The target is a 2OG-Fe dioxygenase family protein from Nocardia.

Target sequence: MTDVTEPRTAHSLAADGVQLLPATETARRLGAGPENWGRFRRHWEELRVSRAGSGVHTRTLLRYGHFQVSLTGAFELLAHRPPGEPAAGPLTDSFTADPLLAGLLRLLLGFAAELDEATLWDVRVQPVRELAATGAATAAAPPRRAGATLLSWLLLTWDNAEGGASAFSTADGTRVLTAAPDEPGTILLADDRRILHARSGIHPIAATRPAQRDLLEVTFAPA

Starting binder sequence: MEIRQTIINDKGEKLIVTYLHRKDLKHVIVQFEDGSTERVRLLKVGTAPYIEVRGKLYFVDLP

Modelled complex:
């Protein structure tokens, strides 16, 4: 067995380049209760199918937004969209106005500020729904860097699913953390300047319905 | 109005799936290579409709 069992001592982003924020701590820091989470998860019902990652037995649904966020946490949604994602569609107005998103961006800005002294941040926000039918798994992501400073993934929904492990390593291949969160509200954080991230696909437990993982991916890069 | 799609699964088998818009919002008709048909309940996860045919799940495209 590879050493996937970590000591109970938590990793810190600044020291180790990775951090897992448990769902209870995420909720506490955001001041979020069940009603806040329920409302926020409803935005995933508005995502649109993307041909990338979708097939006969899989679906990837997503939307995409780009914000500029100042040191004080003020943010502005930028009008342009990323190249090559016309089918994704922009974030909905209701999602961008959700107070939980604003709170999340401020929380993540605090972590990004541990890594870089930038006064202005380009922030990419991508809610994603991944589905896999029986006999299939969603695509694995090989180890890579995204050209950002802070990467983050918030788990919103985990249903009928197995797999989905995240492996974080240094460029020389030293494993820093392996995590497979299945509790909604958990956040994984990585310093993209030093850490490569690989993620396995998900597949269903019960054959009678798809596996489902809903994520919010947020990245910070200096403007 | 009919909406028809062909699904080729990972074994190369063809299914022709027909959605009879305005006549039956909850089912599709699946035609197999031998010409036989089944009326199959349309299921969904959020905005992603799917069907179960002979123990396998298939995502389908609807308007």
């Amino acid at each position: 067995m590879t050493d996937v069992t970590e000591p109970r001592t938590a990793h810190s982003l600044a020291a180790d380049g990775v951090q897992l924020l448990p769902a209870t701590e995420t909720a506490r820091r955001l001041g979020a209760g069940p009603e806040n989470w329920g409302r926020f998860r409803r935005h995933w019902e508005e995502l649109r199918v993307s041909r990338a990652g979708s097939g006969v037995h899989t679906r990837t649904l997503l939307r995409y937004g780009h914000f500029q966020v100042s040191l004080t946490g003020a943010f502005e949604l930028l009008a342009h969209r990323p190249p090559g994602e016309p089918a994704a569609g922009p974030l909905t107005d209701s999602f961008t106005a959700d107070p939980l998103l604003a709170g999340l961006l401020r929380l993540l800005l605090g972590f990004a500020a541990e890594l870089d002294e930038a006064t202005l941040w380009d922030v990419r926000v991508q809610p994603v729904r991944e589905l896999a039918a029986t006999g299939a798994a969603t695509a694995a992501a090989p180890p890579r860097r995204a050209g950002a400073t802070l990467l983050s993934w918030l788990l919103l929904t985990w249903d009928n699913a197995e797999g989905g492990a995240s492996a974080f390593s240094t460029a020389d291949g030293t494993r820093v953390l392996t995590a497979a969160p299945d509790e909604p509200g958990t956040i994984l954080l990585a310093d993209d300047r030093r850490i490569l991230h690989a993620r396995s696909g998900i597949h269903p437990i019960a054959a009678t319905r798809p596996a489902q993982r809903d994520l919010l991916e947020v990245t910070f890069a200096p403007a | 109005m009919e909406i028809r799609q062909t699904i080729i699964n990972d074994k190369g088998e063809k299914l022709i799936v027909t959605y009879l818009h305005r006549k039956d919002l909850k089912h599709v008709i699946v035609q197999f290579e031998d010409g036989s048909t089944e009326r199959v309940r349309l299921l969904k996860v959020g905005t992603a409709p799917y069907i179960e045919v002979r123990g396998k799940l298939y995502f389908v495209d609807l308007p």

Every structure and binding outcome described here comes from computation, not from experiment.

## Mutant 1: positions 10 and 23

The binder receives p.Asp10Leu and p.Lys23Pro, both in loops. Asp10 only grazes target His57, and Lys23 makes no lasting contact. The pair is predicted to be advantageous and becomes the parent sequence. Leu10 rests against target His57, Gly135 and Ala136 while Pro23 stays clear, so added nonpolar contact is the likelier cause. The backbone hydrogen bond of binder Leu57 also moves from target His57 to Thr134.

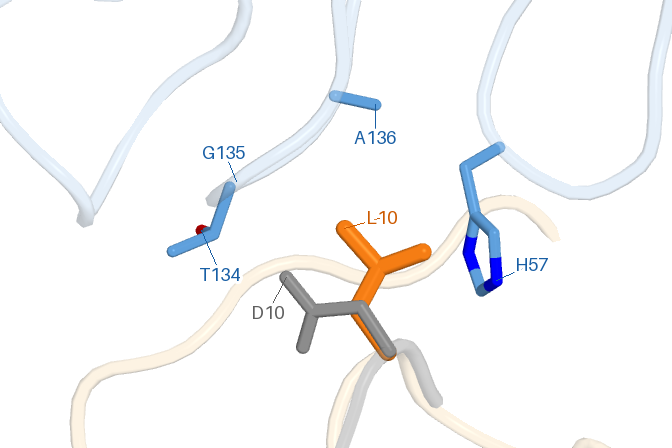
The p.Asp10Leu site by target His57, Gly135 and Ala136, with the old side chain overlaid in gray, the new in orange and target residues in blue. Each close-up shows one of several predicted models, with close polar atoms joined by dashes; a bond that most other predictions lack is treated as absent in the text.

## Mutant 2: positions 59 and 60

Here p.Phe59His accompanies p.Val60Thr. Strand residue Phe59 lies against target His57 to Arg59, Leu131 to Ala133 and Pro210, whereas Val60 skims Arg59. The calculation strongly disfavors the mutant, and the parent stands. No reliable complex emerges, possibly because a smaller, polar ring poorly replaces phenylalanine.

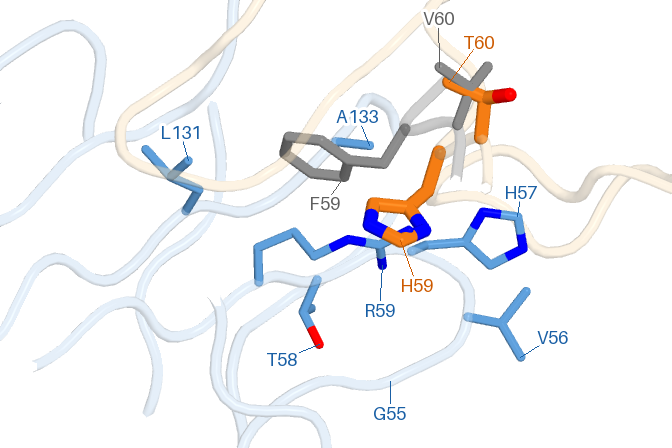
The p.Phe59His and p.Val60Thr side chains overlaid on the parent pose near target His57, Arg59 and Leu131.

## Mutant 3: positions 45 and 52

Two strand positions change through p.Val45Tyr and p.Glu52Gln. Val45 touches target Arg129, Leu131 and Pro210, and Glu52 touches Thr208. A large predicted loss leaves the parent in place. Tyr45 gives up target Arg129, Gln52 scarcely reaches Thr208, and binder Tyr50 parts from target Pro210. Tyrosine's bulk may dislodge neighboring contacts.

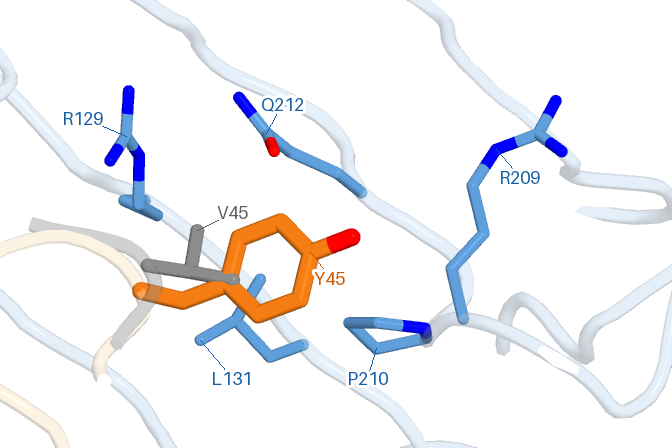
The p.Val45Tyr site beside target Arg129, Leu131 and Pro210.

## Mutant 4: positions 10 and 46

The loop substitutions p.Leu10Ala and p.Gly46Met replace the leucine lying on target His57, Gly135 and Ala136 and a glycine whose backbone hydrogen-bonds to target Glu45. They are predicted to be severely damaging and are discarded. The binder's placement becomes uncertain. Alanine may be too short, or the loop may need glycine's flexibility.

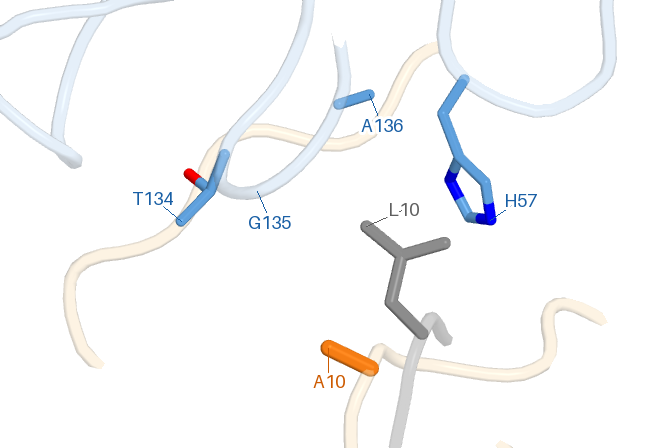
The p.Leu10Ala site overlaid on the parent pose near target His57, Gly135 and Ala136.

## Mutant 5: positions 55 and 57

This mutant combines p.Gly55Phe with p.Leu57Phe. Loop residue Gly55 brushes target Ala207 and Thr208, while strand residue Leu57 sits against Ala133, Arg209 and Pro210. Predicted binding falls sharply, so neither is kept. The modelled pose is unreliable, and either ring could crowd this part of the target.

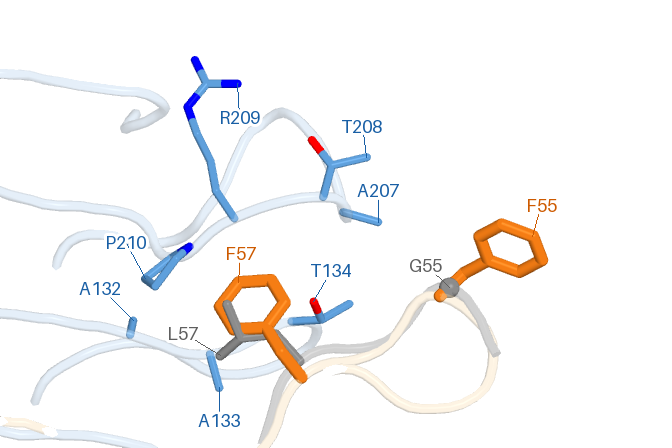
The p.Gly55Phe and p.Leu57Phe sites near target Ala133 and Ala207 to Pro210.

## Mutant 6: positions 48 and 50

Within one strand, p.Ala48Met and p.Tyr50Arg alter residues touching target Leu61 and Pro210, respectively. The pair is heavily disfavored by the calculation and dropped. No dependable binding mode remains. Methionine may not fit, and arginine trades a ring suited to proline for a positive charge near target Arg209.

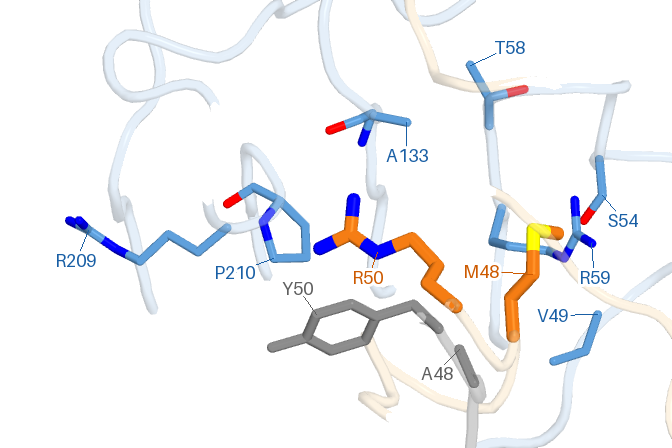
The p.Ala48Met and p.Tyr50Arg side chains overlaid on the parent pose near target Arg59, Arg209 and Pro210.

## Mutant 7: positions 56 and 57

Adjacent strand residues change with p.Lys56Gln and p.Leu57Val. Lys56 contacts target Thr134, and Leu57 contacts Ala133, Arg209 and Pro210. The result is a predicted gain, making this the parent sequence. Gln56 retains its partner, and Val57 adds target Thr208. Compact, strand-favoring valine may seat more closely, and removing lysine's charge may also help beside target arginines.

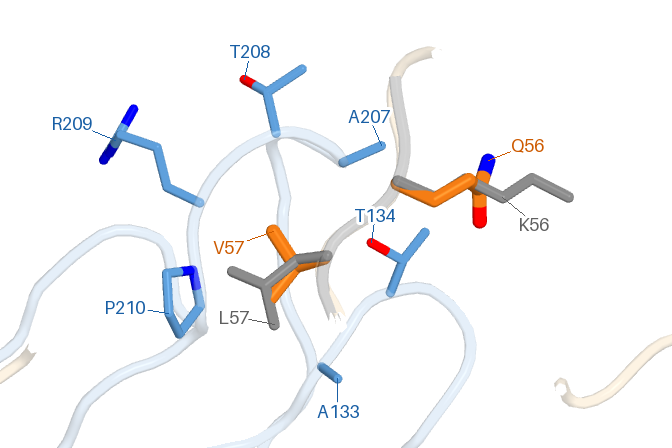
The p.Lys56Gln and p.Leu57Val sites against target Ala133, Thr134 and Thr208 to Pro210.

## Mutant 8: positions 9 and 59

Next come p.Asn9Asp, at a strand residue barely meeting target His57, and p.Phe59Tyr, at the ring spanning target His57, Leu131 and Pro210. Together they are predicted to diminish binding greatly, and the parent is retained. The complex cannot be modelled with confidence. The added hydroxyl may lack room, although the new charge could also be responsible.

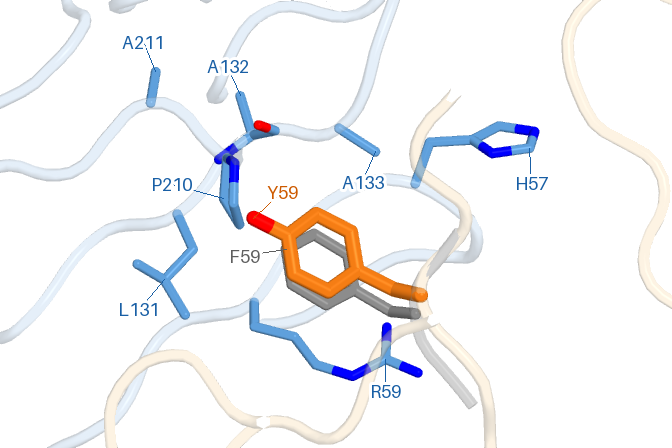
The p.Phe59Tyr site overlaid on the parent pose among target His57, Leu131 and Pro210.

## Mutant 9: positions 55 and 60

The substitutions p.Gly55Ile and p.Val60Trp enlarge peripheral loop residues. Gly55 grazes target Thr134, Ala207 and Thr208, and Val60 grazes Arg59. The predicted loss is large, and both are set aside. No trustworthy pose is found. As with Phe55, the loop may not accommodate a bulky replacement for glycine, though tryptophan's effect is not separable.

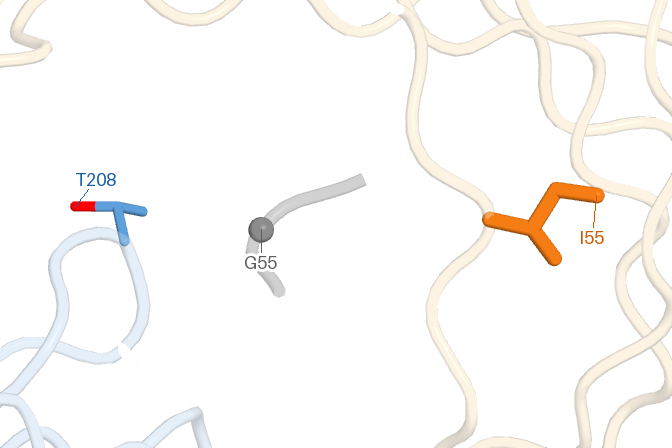
The p.Gly55Ile site overlaid on the parent pose beside target Thr208.

## Mutant 10: positions 10 and 57

Starting residues return with p.Leu10Asp and p.Val57Leu. Leu10 covers target His57, Gly135 and Ala136, and Val57 meets Ala133 and Thr208 to Pro210. The reversal is predicted to be highly damaging and is not adopted. Asp10 hardly touches target His57, while Leu57 loses Thr208 and shifts its backbone hydrogen bond from Thr134 to His57. This suggests that Leu10, Val57 or both contributed to the earlier gains.

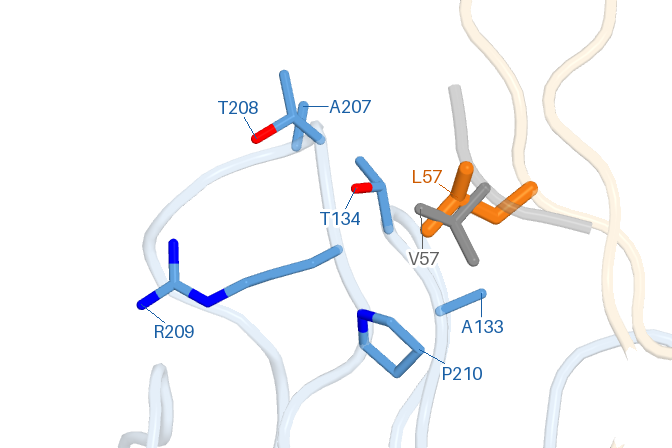
The p.Val57Leu site near target Ala133, Thr134 and Thr208 to Pro210.

## Mutant 11: positions 10 and 45

Here p.Leu10Lys alters the same loop contact, and p.Val45Ala shortens a residue touching target Arg129 and Leu131. The pair is predicted to be tolerated, with essentially no change, so the parent stays. Lys10 keeps target Gly135 and Ala136 but not His57, and Ala45 keeps Leu131. Lysine's long hydrocarbon stem may partly substitute for leucine.

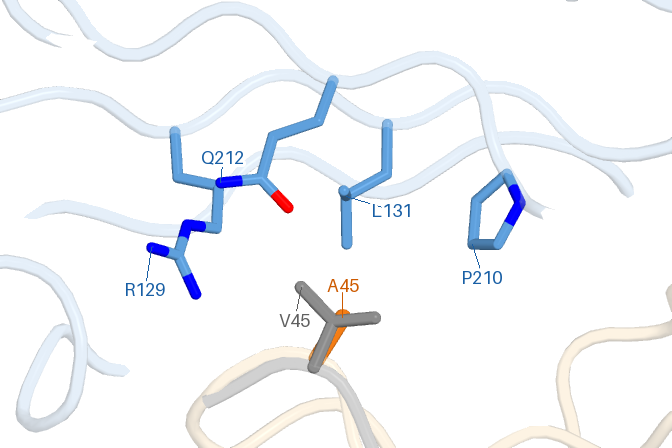
The p.Val45Ala site near target Arg129 and Leu131.

## Mutant 12: positions 45 and 52

With p.Val45Ile and p.Glu52Leu, the residues changed are the valine on target Arg129 and Leu131 and the glutamate on Thr208. The calculation favors this mutant, which becomes the parent sequence. Ile45 holds target Leu131 and exchanges Arg129 for Gln212, while Leu52 remains on Thr208. Additional nonpolar surface at either site plausibly helps.

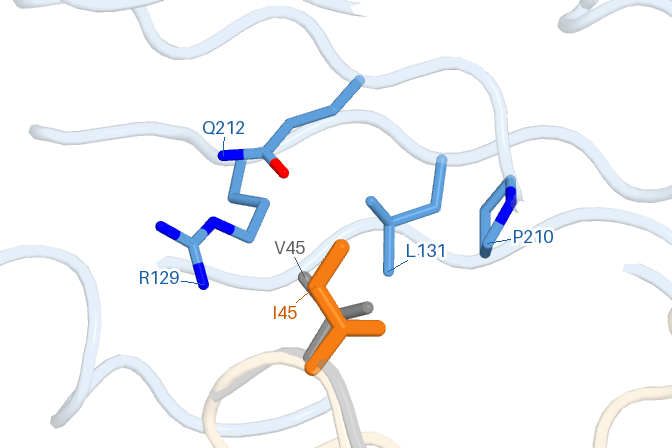
The p.Val45Ile site beside target Leu131 and Gln212.

## Mutant 13: positions 48 and 59

The substitutions p.Ala48Ile and p.Phe59Ile affect the alanine against target Leu61 and the broadly engaged phenylalanine. A steep predicted loss follows, and the parent is unchanged. Ile48 adds target Arg59 and Leu131, but Ile59 loses His57, Leu131, Ala132 and Pro210. Binder Thr47 also loses its hydrogen bond to the target Leu47 backbone. Isoleucine probably cannot span the ring's site, and extra bulk at 48 may displace the nearby loop.

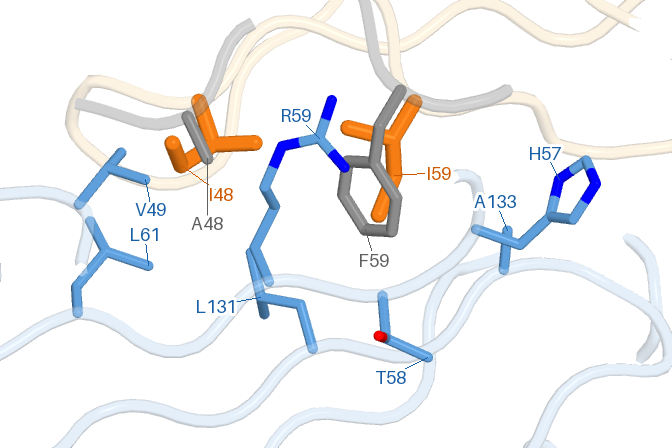
The p.Ala48Ile and p.Phe59Ile sites near target Arg59, Leu61 and Leu131.

## Mutant 14: positions 49 and 52

One strand receives p.Pro49Ala and p.Leu52Phe. Pro49 has no persistent target contact, and Leu52 touches target Thr208. The pair is predicted to boost binding and is taken as the parent sequence. Phe52 extends to target Ala207, binder Tyr50 gains target Arg209, and Gln56 replaces Val57 in hydrogen-bonding to target Thr134. The ring may cover this loop better, while Ala49, still making no contact, may regularize the strand.

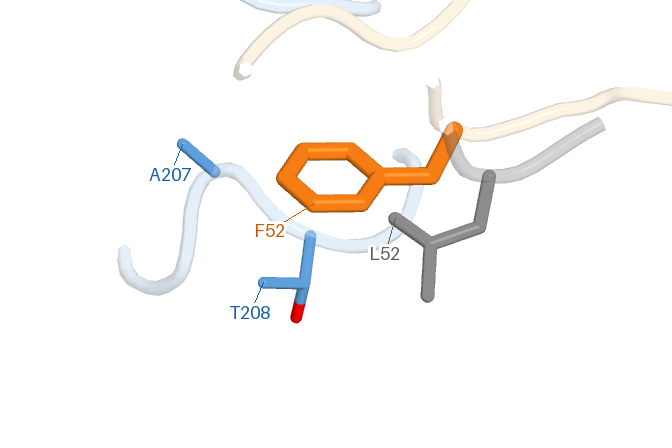
The p.Leu52Phe site against target Ala207 and Thr208.

## Mutant 15: positions 10 and 59

This mutant pairs p.Leu10His with p.Phe59Trp. Both original residues touch target His57, with Phe59 also reaching Leu131 and Pro210. It is disfavored by the calculation and not retained. Trp59 keeps most of the ring's contacts and hydrogen-bonds to the target His57 backbone, but His10 makes only glancing contact and binder Val57 loses target Thr208. Those losses may outweigh the new bond.

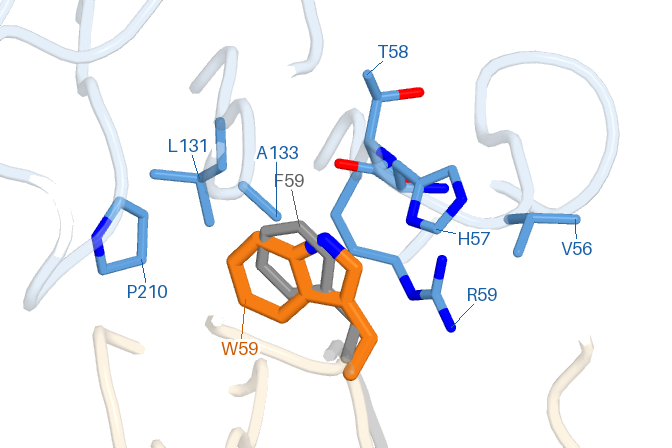
The p.Phe59Trp site among target His57, Arg59, Leu131 and Pro210.

## What the target asks of a binder

Mutant 14 is the best design overall, with a confidently modelled interface and far better predicted binding than the starting binder.

Final sequence: MEIRQTIINLKGEKLIVTYLHRPDLKHVIVQFEDGSTERVRLLKIGTAAYIFVRGQVYFVDLP

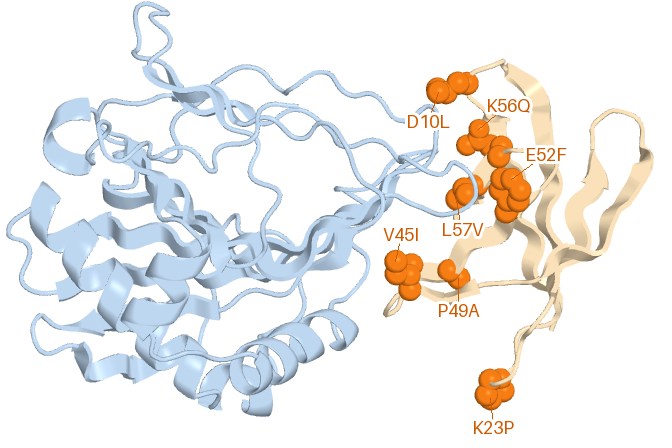
The final complex, with the target pale blue, the binder pale orange and side chains that differ from the start as orange spheres.

Because substitutions came in pairs, individual preferences remain inferences. The predictions favor phenylalanine at binder position 59, spanning target His57 to Arg59, Leu131, Ala132 and Pro210. They also favor compact Val57 and aromatic Tyr50 and Phe52 along target Ala207 to Pro210, with Leu10 on target His57 and a modest aliphatic residue such as Ile45 on target Leu131.

Polar contacts complete the modelled interface. Binder Gly46, Thr47 and Gln56 hydrogen-bond to target Glu45, Leu47 and Thr134, respectively, and binder Asp61, never varied, forms salt bridges with target Arg51 and Arg59.

The calculations argue against replacing binder Phe59 or Tyr50, enlarging Gly46, Ala48 or Gly55, placing aromatic rings at 45 or 57, and using alanine, aspartate or histidine at 10.